Target, a bacterial peptidyl-prolyl cis-trans isomerase: MKKIIPLLASLLLTLGTTTPHAETAIINTSEGIITCKLFTKDAPNTVANFVGLATGTKEFKDPKTSEIVKRPFYNGLIFHRVISGFMIQGGDPLGTGTGGPGYQFANENTNASFSKPGVLAMANAGPNTNGSQFFITVAPTPNLQGDYNVFGQVISGQEVADKISNVATDPLDKPITPVIIKSITIQK

Starting nanobody (VHH): QVQLQESGGGLVQAGGSLRLSCAASGYSLNRLTMGWYRQAPGKEREFVAAINFRGRTKYADSVKGRFTISRDNAKNTVYLQMNSLKPEDTAVYYCAARRPGSTSGFSYWGQGTQVTVSS

This is the structural model for those sequences.
Amino acid sequence: MKKIIPLLASLLLTLGTTTPHAETAIINTSEGIITCKLFTKDAPNTVANFVGLATGTKEFKDPKTSEIVKRPFYNGLIFHRVISGFMIQGGDPLGTGTGGPGYQFANENTNASFSKPGVLAMANAGPNTNGSQFFITVAPTPNLQGDYNVFGQVISGQEVADKISNVATDPLDKPITPVIIKSITIQK
Amino acid sequence: QVQLQESGGGLVQAGGSLRLSCAASGYSLNRLTMGWYRQAPGKEREFVAAINFRGRTKYADSVKGRFTISRDNAKNTVYLQMNSLKPEDTAVYYCAARRPGSTSGFSYWGQGTQVTVSS
């Protein structure tokens, strides 16, 4: 059963049913909204992880308490590292760049192109160390190709990502005024 | 992959100066955060200085006013000017770079250069 689904309003029956279809992430930030198409077919496990963390339907280890919890993971987190003409990186519950959800998972879509801005990819500490941190590119970054698990593309709000990349930062590229992820909503 | 090579270490009298260099190859430094760390015998590696691509700098309190980090992107090189050196500055000094999209902080490291400050 593989028809492209009709309008979102008519898709109320998809809970608990089969096929992944193009999902959209609406990243509501303190600087505006960034909307990304998710690559569910090319990176199914990565998209499932991101969606599960965003919606609070996936367990994670709270890095501050070490308890296994379920809640919207990204709500209230920050873009802790932003670099003008390059990318914005966030999704670390510690706000330092070293935290994650208490687990790591394998790369999926590492052959995707970085030749255009707006690439949504997992940050990592080397191959197969994907967790919760992600970045959005604001320029062509072909030097990243092959090294990152790509799971989406900005379809609107690139100017918001560009604005975030240009805020004032400390010497470690952390925004002086926090840029907050208020929520990430998933639409089908 | 970034490869980092330090040079300029050596023996110097207290109150003297040294300039360390860190040459990079394999990547351009113009979008990386670069840093210097040091490790004295029997001590943990400690932060000394960092510089981001916009030229913003950070220093450990123990070196503020005496050390200056700088970068020359055309030469793909980072410098640490060390003035008013003290015996407690004796350590192996490491250049470090933070790779794009890193979740481990500084992930490229040089092999280190010895600085010895005699009293």
């Amino acid at each position: 059963m593989k028809k492209i689904i009709p309008l979102l309003a008519s898709l109320l029956l998809t809970l608990g049913t089969t096929t992944p279809h193009a999902e959209t992430a609406i990243i509501n930030t303190s600087e505006g909204i960034i909307t990304c198409k998710l690559f569910t077919k090319d990176a199914p496990n990565t998209v499932a992880n991101f969606v599960g963390l965003a919606t609070g339907t996936k367990e994670f280890k709270d890095p501050k308490t070490s308890e296994i919890v379920k809640r919207p993971f990204y709500n209230g987190l920050i873009f802790h590292r932003v670099i003008s003409g390059f990318m914005i990186q966030g999704g670390d519950p510690l706000g330092t760049g070293t935290g994650g959800p208490g687990y790591q998972f394998a790369n999926e879509n590492t052959n995707a192109s970085f030749s255009k801005p707006g690439v949504l990819a997992m940050a990592n500490a080397g191959p197969n160390t994907n967790g919760s941190q992600f970045f959005i590119t604001v320029a062509p970054t072909p030097n990243l190709q092959g090294d990152y698990n790509v799971f989406g593309q900005v379809i609107s709000g690139q100017e918001v990502a560009d604005k975030i990349s240009n805020v004032a930062t400390d010497p470690l590229d952390k925004p002086i005024t926090p840029v907050i992820i208020k929520s990430i909503t998933i639409q089908k | 992959q970034v490869q980092l090579q330090e040079s300029g270490g050596g023996l110097v009298q207290a109150g003297g100066s040294l300039r360390l260099s860190c040459a990079a190859s394999g990547y351009s430094l113009n979008r990386l955060t670069m840093g210097w760390y040091r490790q004295a015998p029997g001590k943990e590696r400690e932060f000394v200085a960092a510089i981001n691509f916009r030229g913003r700098t950070k220093y450990a309190d123990s070196v503020k006013g005496r050390f200056t980090i700088s970068r020359d992107n055309a030469k793909n090189t980072v410098y640490l000017q060390m003035n008013s050196l003290k015996p407690e500055d004796t350590a192996v000094y490491y250049c470090a770079a933070r790779r794009p999209g890193s979740t481990s902080g500084f992930s490229y490291w040089g092999q280190g250069t010895q600085v010895t400050v005699s009293s």

The site centred on a pocket formed by target Phe86, Met87, Ala123, Phe135, Leu144 and Tyr148, bordered by Arg81, Gln89 and the Asn124–Gly126 loop. The binder's CDR3 lay across it, CDR1 sat near target Gly85, and CDR2 reached target Pro171 and Asp173. Numbering is sequential along each chain, and all mutations were in the binder. Nothing was measured: the structures and the effects on binding were all computed predictions. Each mutant was built on and compared with the working design, the best so far, which was initially the starting nanobody.

Lys58Phe/Arg99Ser changed a CDR2 lysine that rested on target Pro171 and a CDR3 arginine that hydrogen-bonded to target Asn124, Tyr148 and, through its backbone, Arg81. The mutant was a poorer predicted binder. It could not be placed reliably on the target, and the loss could not be assigned to either mutation.

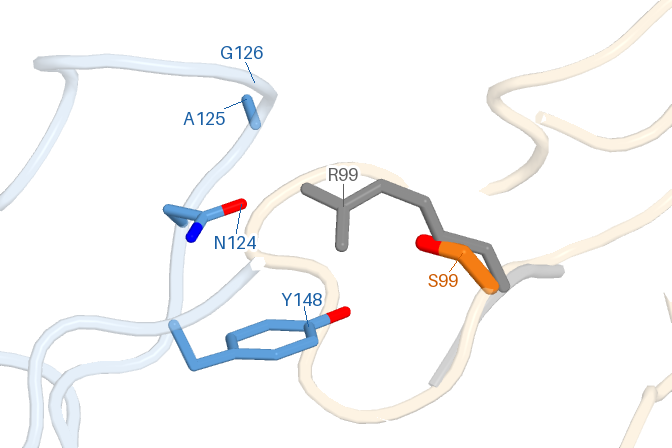
Arg99Ser, with the old side chain in gray, the new one in orange, and target Asn124, Ala125, Gly126 and Tyr148 in blue. Dashes in these pictures mark polar contacts in a single prediction; the text goes by what most predictions agree on, which may be fewer bonds.

Arg99His replaced only the arginine, the partner of target Asn124 and Tyr148. The predicted effect was negative, and the binding geometry was uncertain. Histidine is shorter and mostly uncharged, so it probably could not reproduce arginine's reach along the target loop.

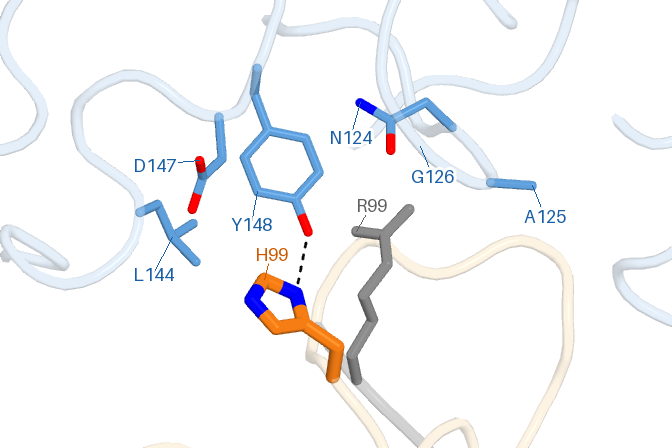
Arg99His beside target Asn124, Ala125, Asp147 and Tyr148.

In Arg54Tyr/Gly101Asp, the CDR2 arginine had bonded to the backbone of target Ser165 and Val167, and the CDR3 glycine had paired backbone to backbone with target Asn124. Together the mutations were predicted to be harmful, and no dependable model of the complex emerged. A carboxylate in a largely nonpolar pocket would plausibly be costly, though its effect was not isolated.

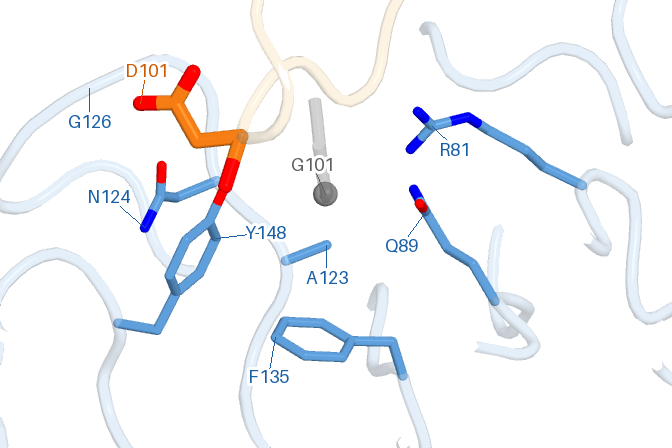
Gly101Asp among target Arg81, Gln89, Asn124, Phe135 and Tyr148.

Asn52Val removed a CDR2 amide that touched target Pro171 and hydrogen-bonded to Asp173 and the Asp170 backbone. It was predicted to be harmless but, offering no gain, was not kept. Valine only grazed target Asp173, which also lost its bond to binder Thr33, and binder Phe53 moved from target Ile83 and Ser84 to Phe86. New contacts from binder Phe47 to target Pro171 and binder Lys58 to target Thr169 may have compensated.

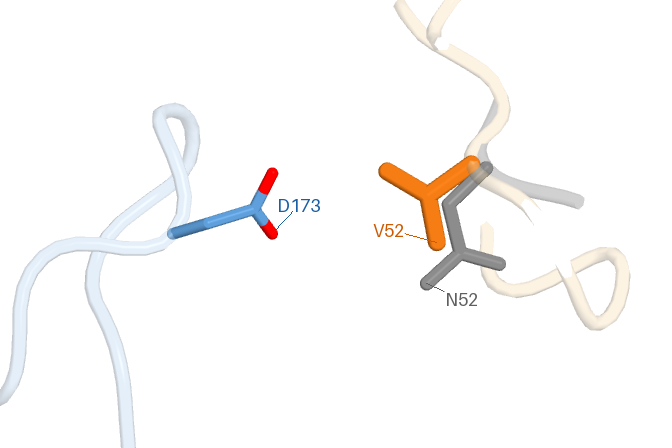
Asn52Val near target Asp173, with the old binder superimposed on the new pose.

Arg54Gly/Ser102Leu removed the side chain that reached target Ser165 and Val167 and enlarged a CDR3 serine whose backbone bonded to target Gln89. This was a poorer predicted binder, with no well-defined placement. Leucine may have crowded the site, but the glycine could also have been responsible.

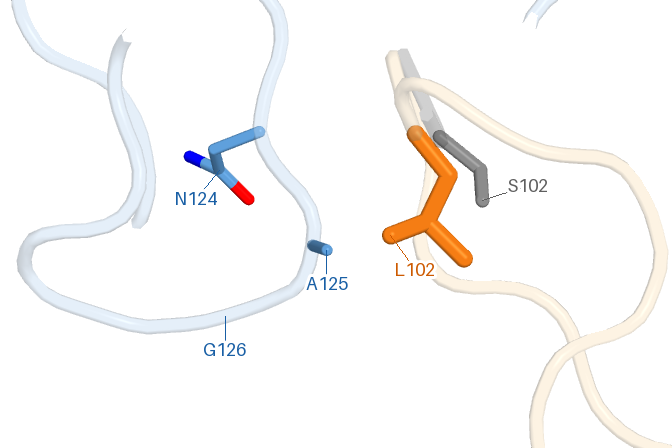
Ser102Leu beside target Asn124, Ala125 and Gly126.

Ser102Trp changed that serine next to target Gln89 by itself. The predicted effect was negative. The complex was too uncertain for contacts to be read, but an indole probably needed more room than this position offered.

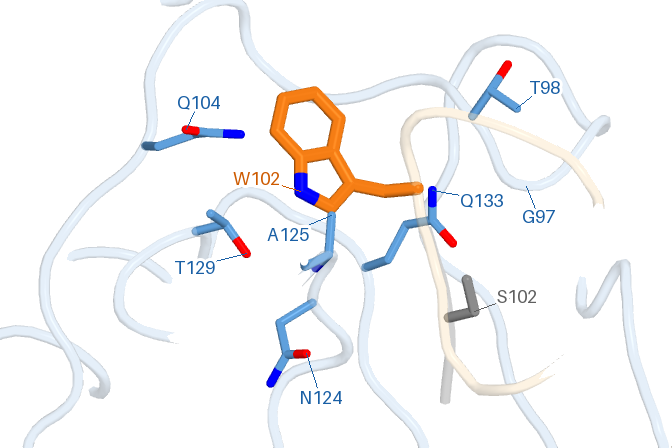
Ser102Trp, overlaid on the earlier design's pose, with target Gly97, Thr98, Asn124 and Gln133.

Gly101Pro put a ring on the CDR3 backbone where glycine had bonded to target Asn124. The predicted effect was neutral, and the starting nanobody remained the working design. Proline contacted target Met87, Gln89, Ala123, Phe135, Leu144 and Tyr148, and its backbone bonded to Tyr148. It has no amide hydrogen, however, and the Asn124 bond disappeared, as did the bond from binder Arg99 to target Arg81. The packing gained and the bonds lost may have cancelled.

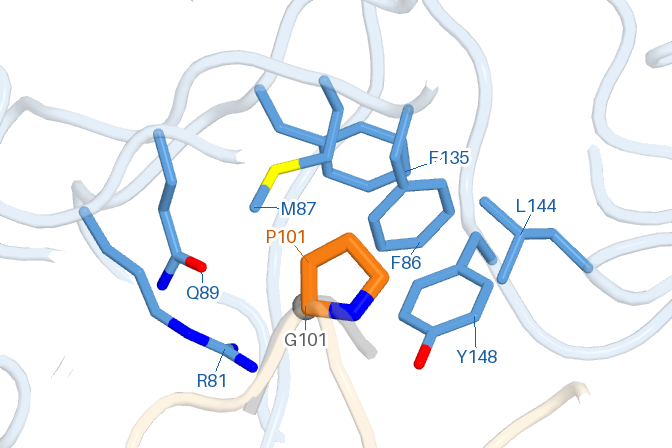
Gly101Pro among target Phe86, Met87, Phe135, Leu144 and Tyr148.

Gly101Ala added just a methyl group to the same partner of target Asn124. The mutant was a better predicted binder and became the working design. Alanine kept the Asn124 bond, nestled against target Ala123, Phe135 and Tyr148, and gained a backbone bond to Tyr148. It probably succeeded by filling nonpolar space while retaining its amide hydrogen. The binder also shifted: its Phe53 replaced its Arg31 against target Phe86, and its Thr33 and Asn52 lost bonds to target Asp173 and Asp170, respectively.

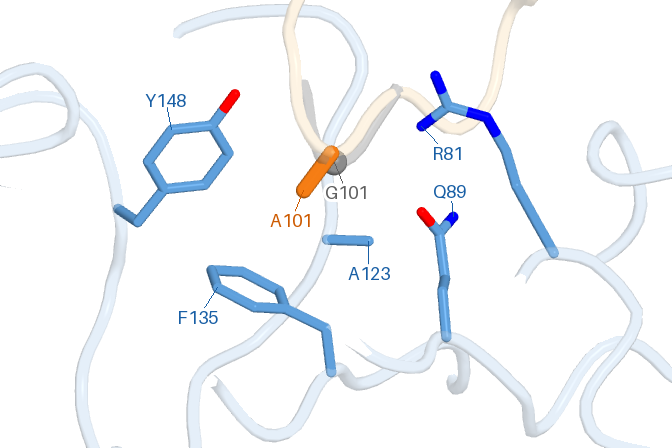
Gly101Ala with target Ala123, Phe135 and Tyr148.

Arg56Ser shortened a CDR2 residue that now hydrogen-bonded to the backbone of target Ser84. The mutation was predicted to be harmless, and the working design stayed as it was. Serine made only a glancing contact with target Pro171, suggesting that the arginine's bond had been worth little overall.

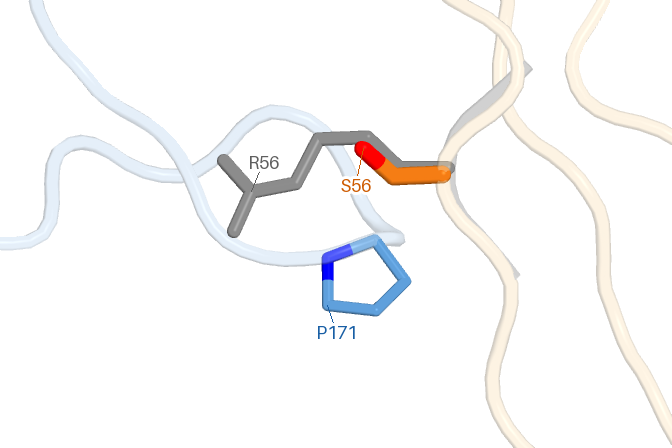
Arg56Ser near target Pro171, with the old binder superimposed on the new pose.

Ser102Tyr placed a phenol ring on the residue whose backbone bonded to target Gln89. The predicted effect was strongly negative, and the binder's position could not be established. As with tryptophan, lack of room for a bulky side chain was the likely cause.

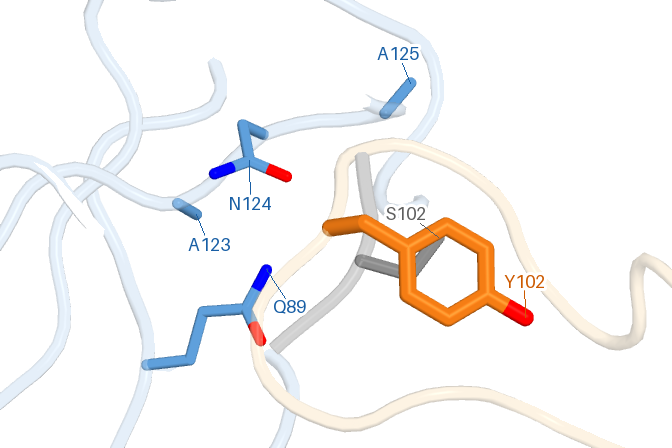
Ser102Tyr with target Gln89, Ala123, Asn124 and Ala125.

Arg54Ile replaced a CDR2 arginine that, in the working design, bonded to the backbone of target Pro140. It was predicted to be helpful and was carried forward alongside Gly101Ala. Isoleucine lay against target Gly85, and neighbouring binder Phe53 gained contact with target Leu144. A compact nonpolar group probably suited the exposed backbone at that glycine better than a long, charged one.

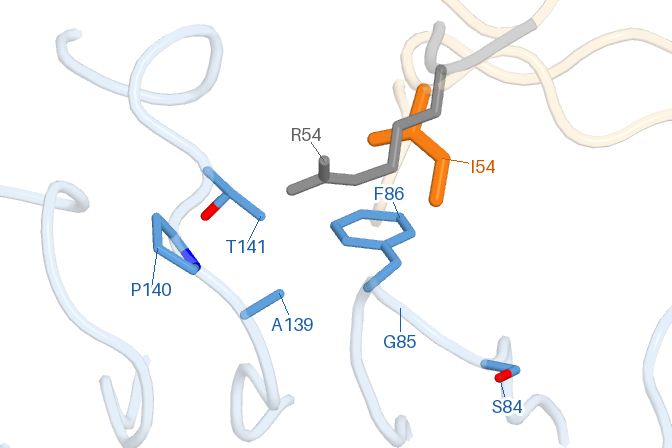
Arg54Ile beside target Gly85, Phe86 and Pro140.

Asn30Gln lengthened a CDR1 residue whose backbone bonded to target Asn143. The result was a poorer predicted binder. Glutamine preserved that bond, while binder Phe53 came away from target Leu144. The contacts at the mutated position did not explain the decline.

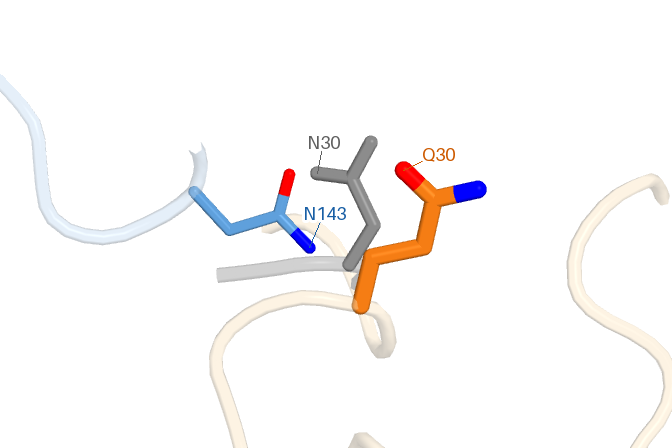
Asn30Gln next to target Asn143.

Arg98Asp reversed the charge of a CDR3 arginine that lay against target Arg81, although both were positive. It was predicted to be harmful. Aspartate formed no salt bridge or other lasting target contact, and binder Phe53 again left target Leu144. The side chain was probably too short to exploit the opposite charge, and so gave up packing for nothing.

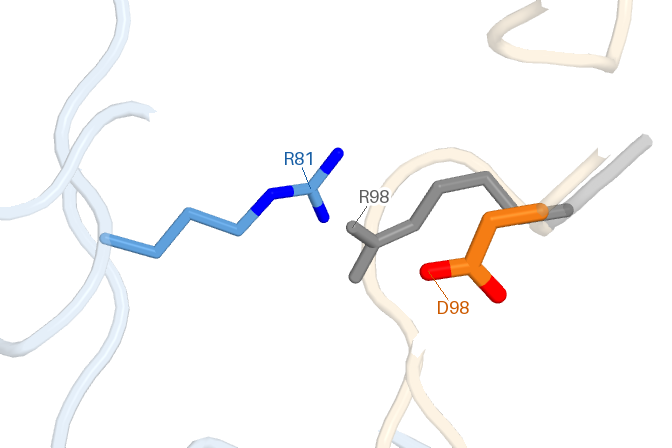
Arg98Asp and target Arg81.

Arg98Tyr offered target Arg81 an uncharged ring in place of the same arginine. The predicted effect was negative. Tyrosine stayed against Arg81, and binder Phe106 reached target Leu172, but the CDR3 backbone bonds rearranged: Pro100 switched from target Arg81 to Tyr148, and Ala101 lost its bond to Tyr148. Arginine at position 98 may therefore have combined useful packing with a favorable loop shape.

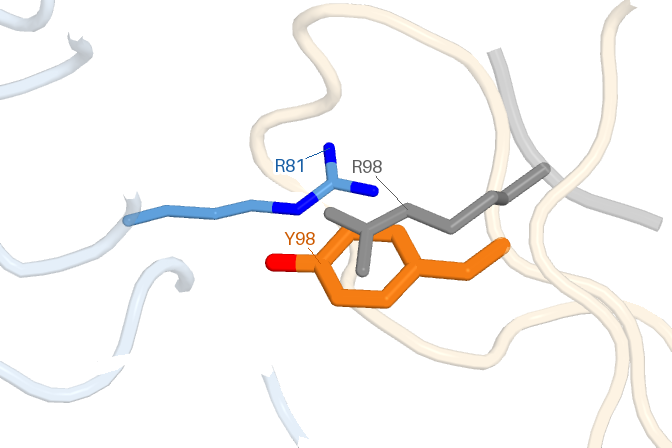
Arg98Tyr and target Arg81.

Thr103Leu changed a CDR3 threonine that fitted against target Ala123, Asn124 and Gln133 and hydrogen-bonded to the backbone of Asn124 and Ala125. This mutant was a poorer predicted binder. Leucine retained the packing and the main-chain pairing with Asn124, also touching target Ala125 and pairing with target Thr98. It could not make the hydroxyl's bonds, however, which probably mattered more. Binder Arg31 and Phe53 also lost their respective contacts with target Gln145 and Leu144.

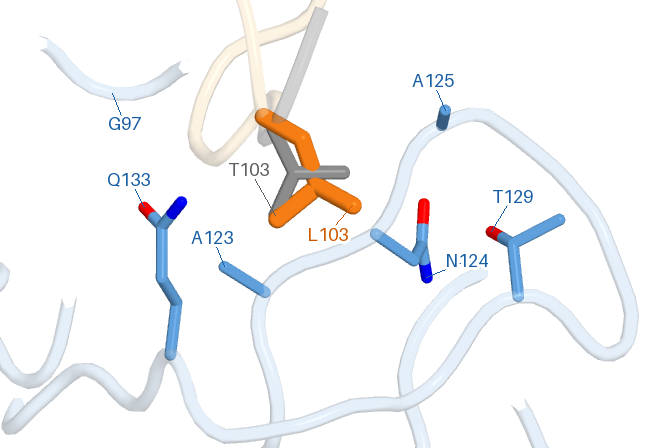
Thr103Leu among target Ala123, Asn124, Ala125 and Gln133.

Tyr27Ile/Lys58Arg altered a CDR1 tyrosine that bonded to target Asp147, and a CDR2 lysine that bonded to target Thr169 and Asp170, touched Pro171 and formed a salt bridge with Asp173. The predicted effect was positive, and both mutations joined the working design. Isoleucine had no persistent target contact, and arginine kept only the Pro171 packing and the salt bridge. Binder Phe47 gained target Leu172 and binder Ile54 gained target Phe86, while binder Phe53 left target Leu144. The new nonpolar packing may have outweighed the lost contacts, but neither mutation could be credited alone.

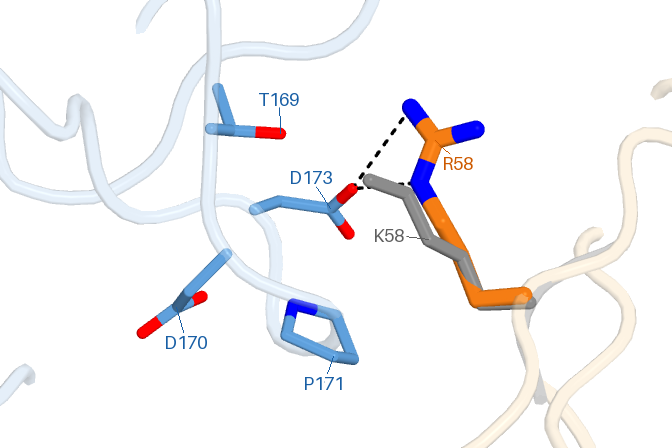
Lys58Arg with target Thr169, Asp170, Pro171 and Asp173.

Arg99Tyr exchanged the CDR3 arginine that by now lay along target Ala125 and Gly126. It was predicted to be very harmful. Tyrosine covered the same residues, but binder Thr103 lost a bond to the target Asn124 backbone, and binder Ile54 parted from target Phe86. A rigid ring may have followed the loop less well than a flexible chain, although these changes hardly explained so large a drop.

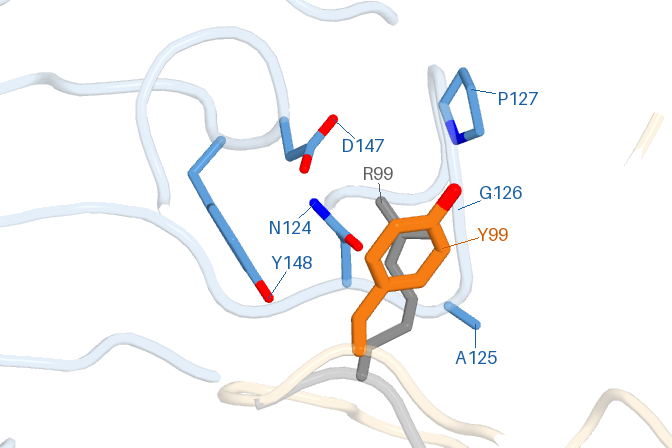
Arg99Tyr beside target Asn124, Ala125, Gly126 and Tyr148.

Arg56Ser was made again, in a working design where the arginine leaned on target Ser84 without its earlier hydrogen bond. Here it was predicted to be helpful and was kept. Serine made no consistent target contact, so no new interaction accounted for the gain. Its neutral effect earlier suggested that shedding this arginine paid off only in the context of the intervening mutations, perhaps those nearby at positions 54 and 58.

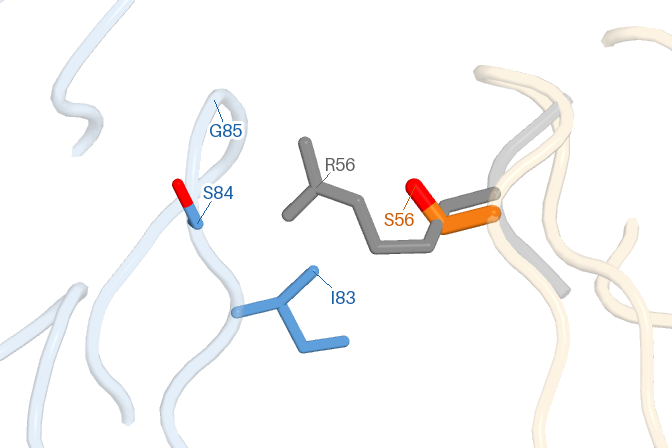
Arg56Ser near target Ile83, Ser84 and Gly85.

The best design overall, Tyr27Ile/Arg54Ile/Arg56Ser/Lys58Arg/Gly101Ala, was a far better predicted binder than the start, and its interface was modelled with confidence. Its sequence was: QVQLQESGGGLVQAGGSLRLSCAASGISLNRLTMGWYRQAPGKEREFVAAINFIGSTRYADSVKGRFTISRDNAKNTVYLQMNSLKPEDTAVYYCAARRPASTSGFSYWGQGTQVTVSS

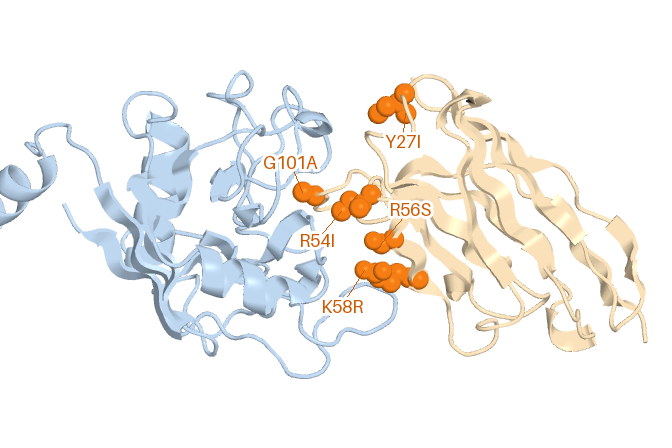
The whole final complex, with the target in pale blue, the binder in pale orange and the side chains that differ from the start as orange spheres.

Against this target, the predictions favored an interface carried by binder positions 98–103, with a CDR3 that filled the pocket while keeping its backbone hydrogen bonds. Pro100 lay on target Phe86 and Leu144. Position 101 did best with alanine, which reached target Phe135 and Tyr148 and still paired with Asn124. A small serine was preferred at 102, and threonine, with its hydroxyl, at 103. Arginine outperformed every replacement tried at 98 and 99, despite the like charge of target Arg81.

Around that core, the predictions favored a compact hydrophobic residue at binder position 54, against target Gly85 and Phe86, and, in the later background, a small one at 56. The best design also kept a positive charge at 58 facing target Asp173, although arginine there was assessed only together with Ile27. The changes to avoid, on these predictions, were bulk at 102, rings at 99, aspartate or tyrosine at 98, leucine at 103 and glutamine at 30.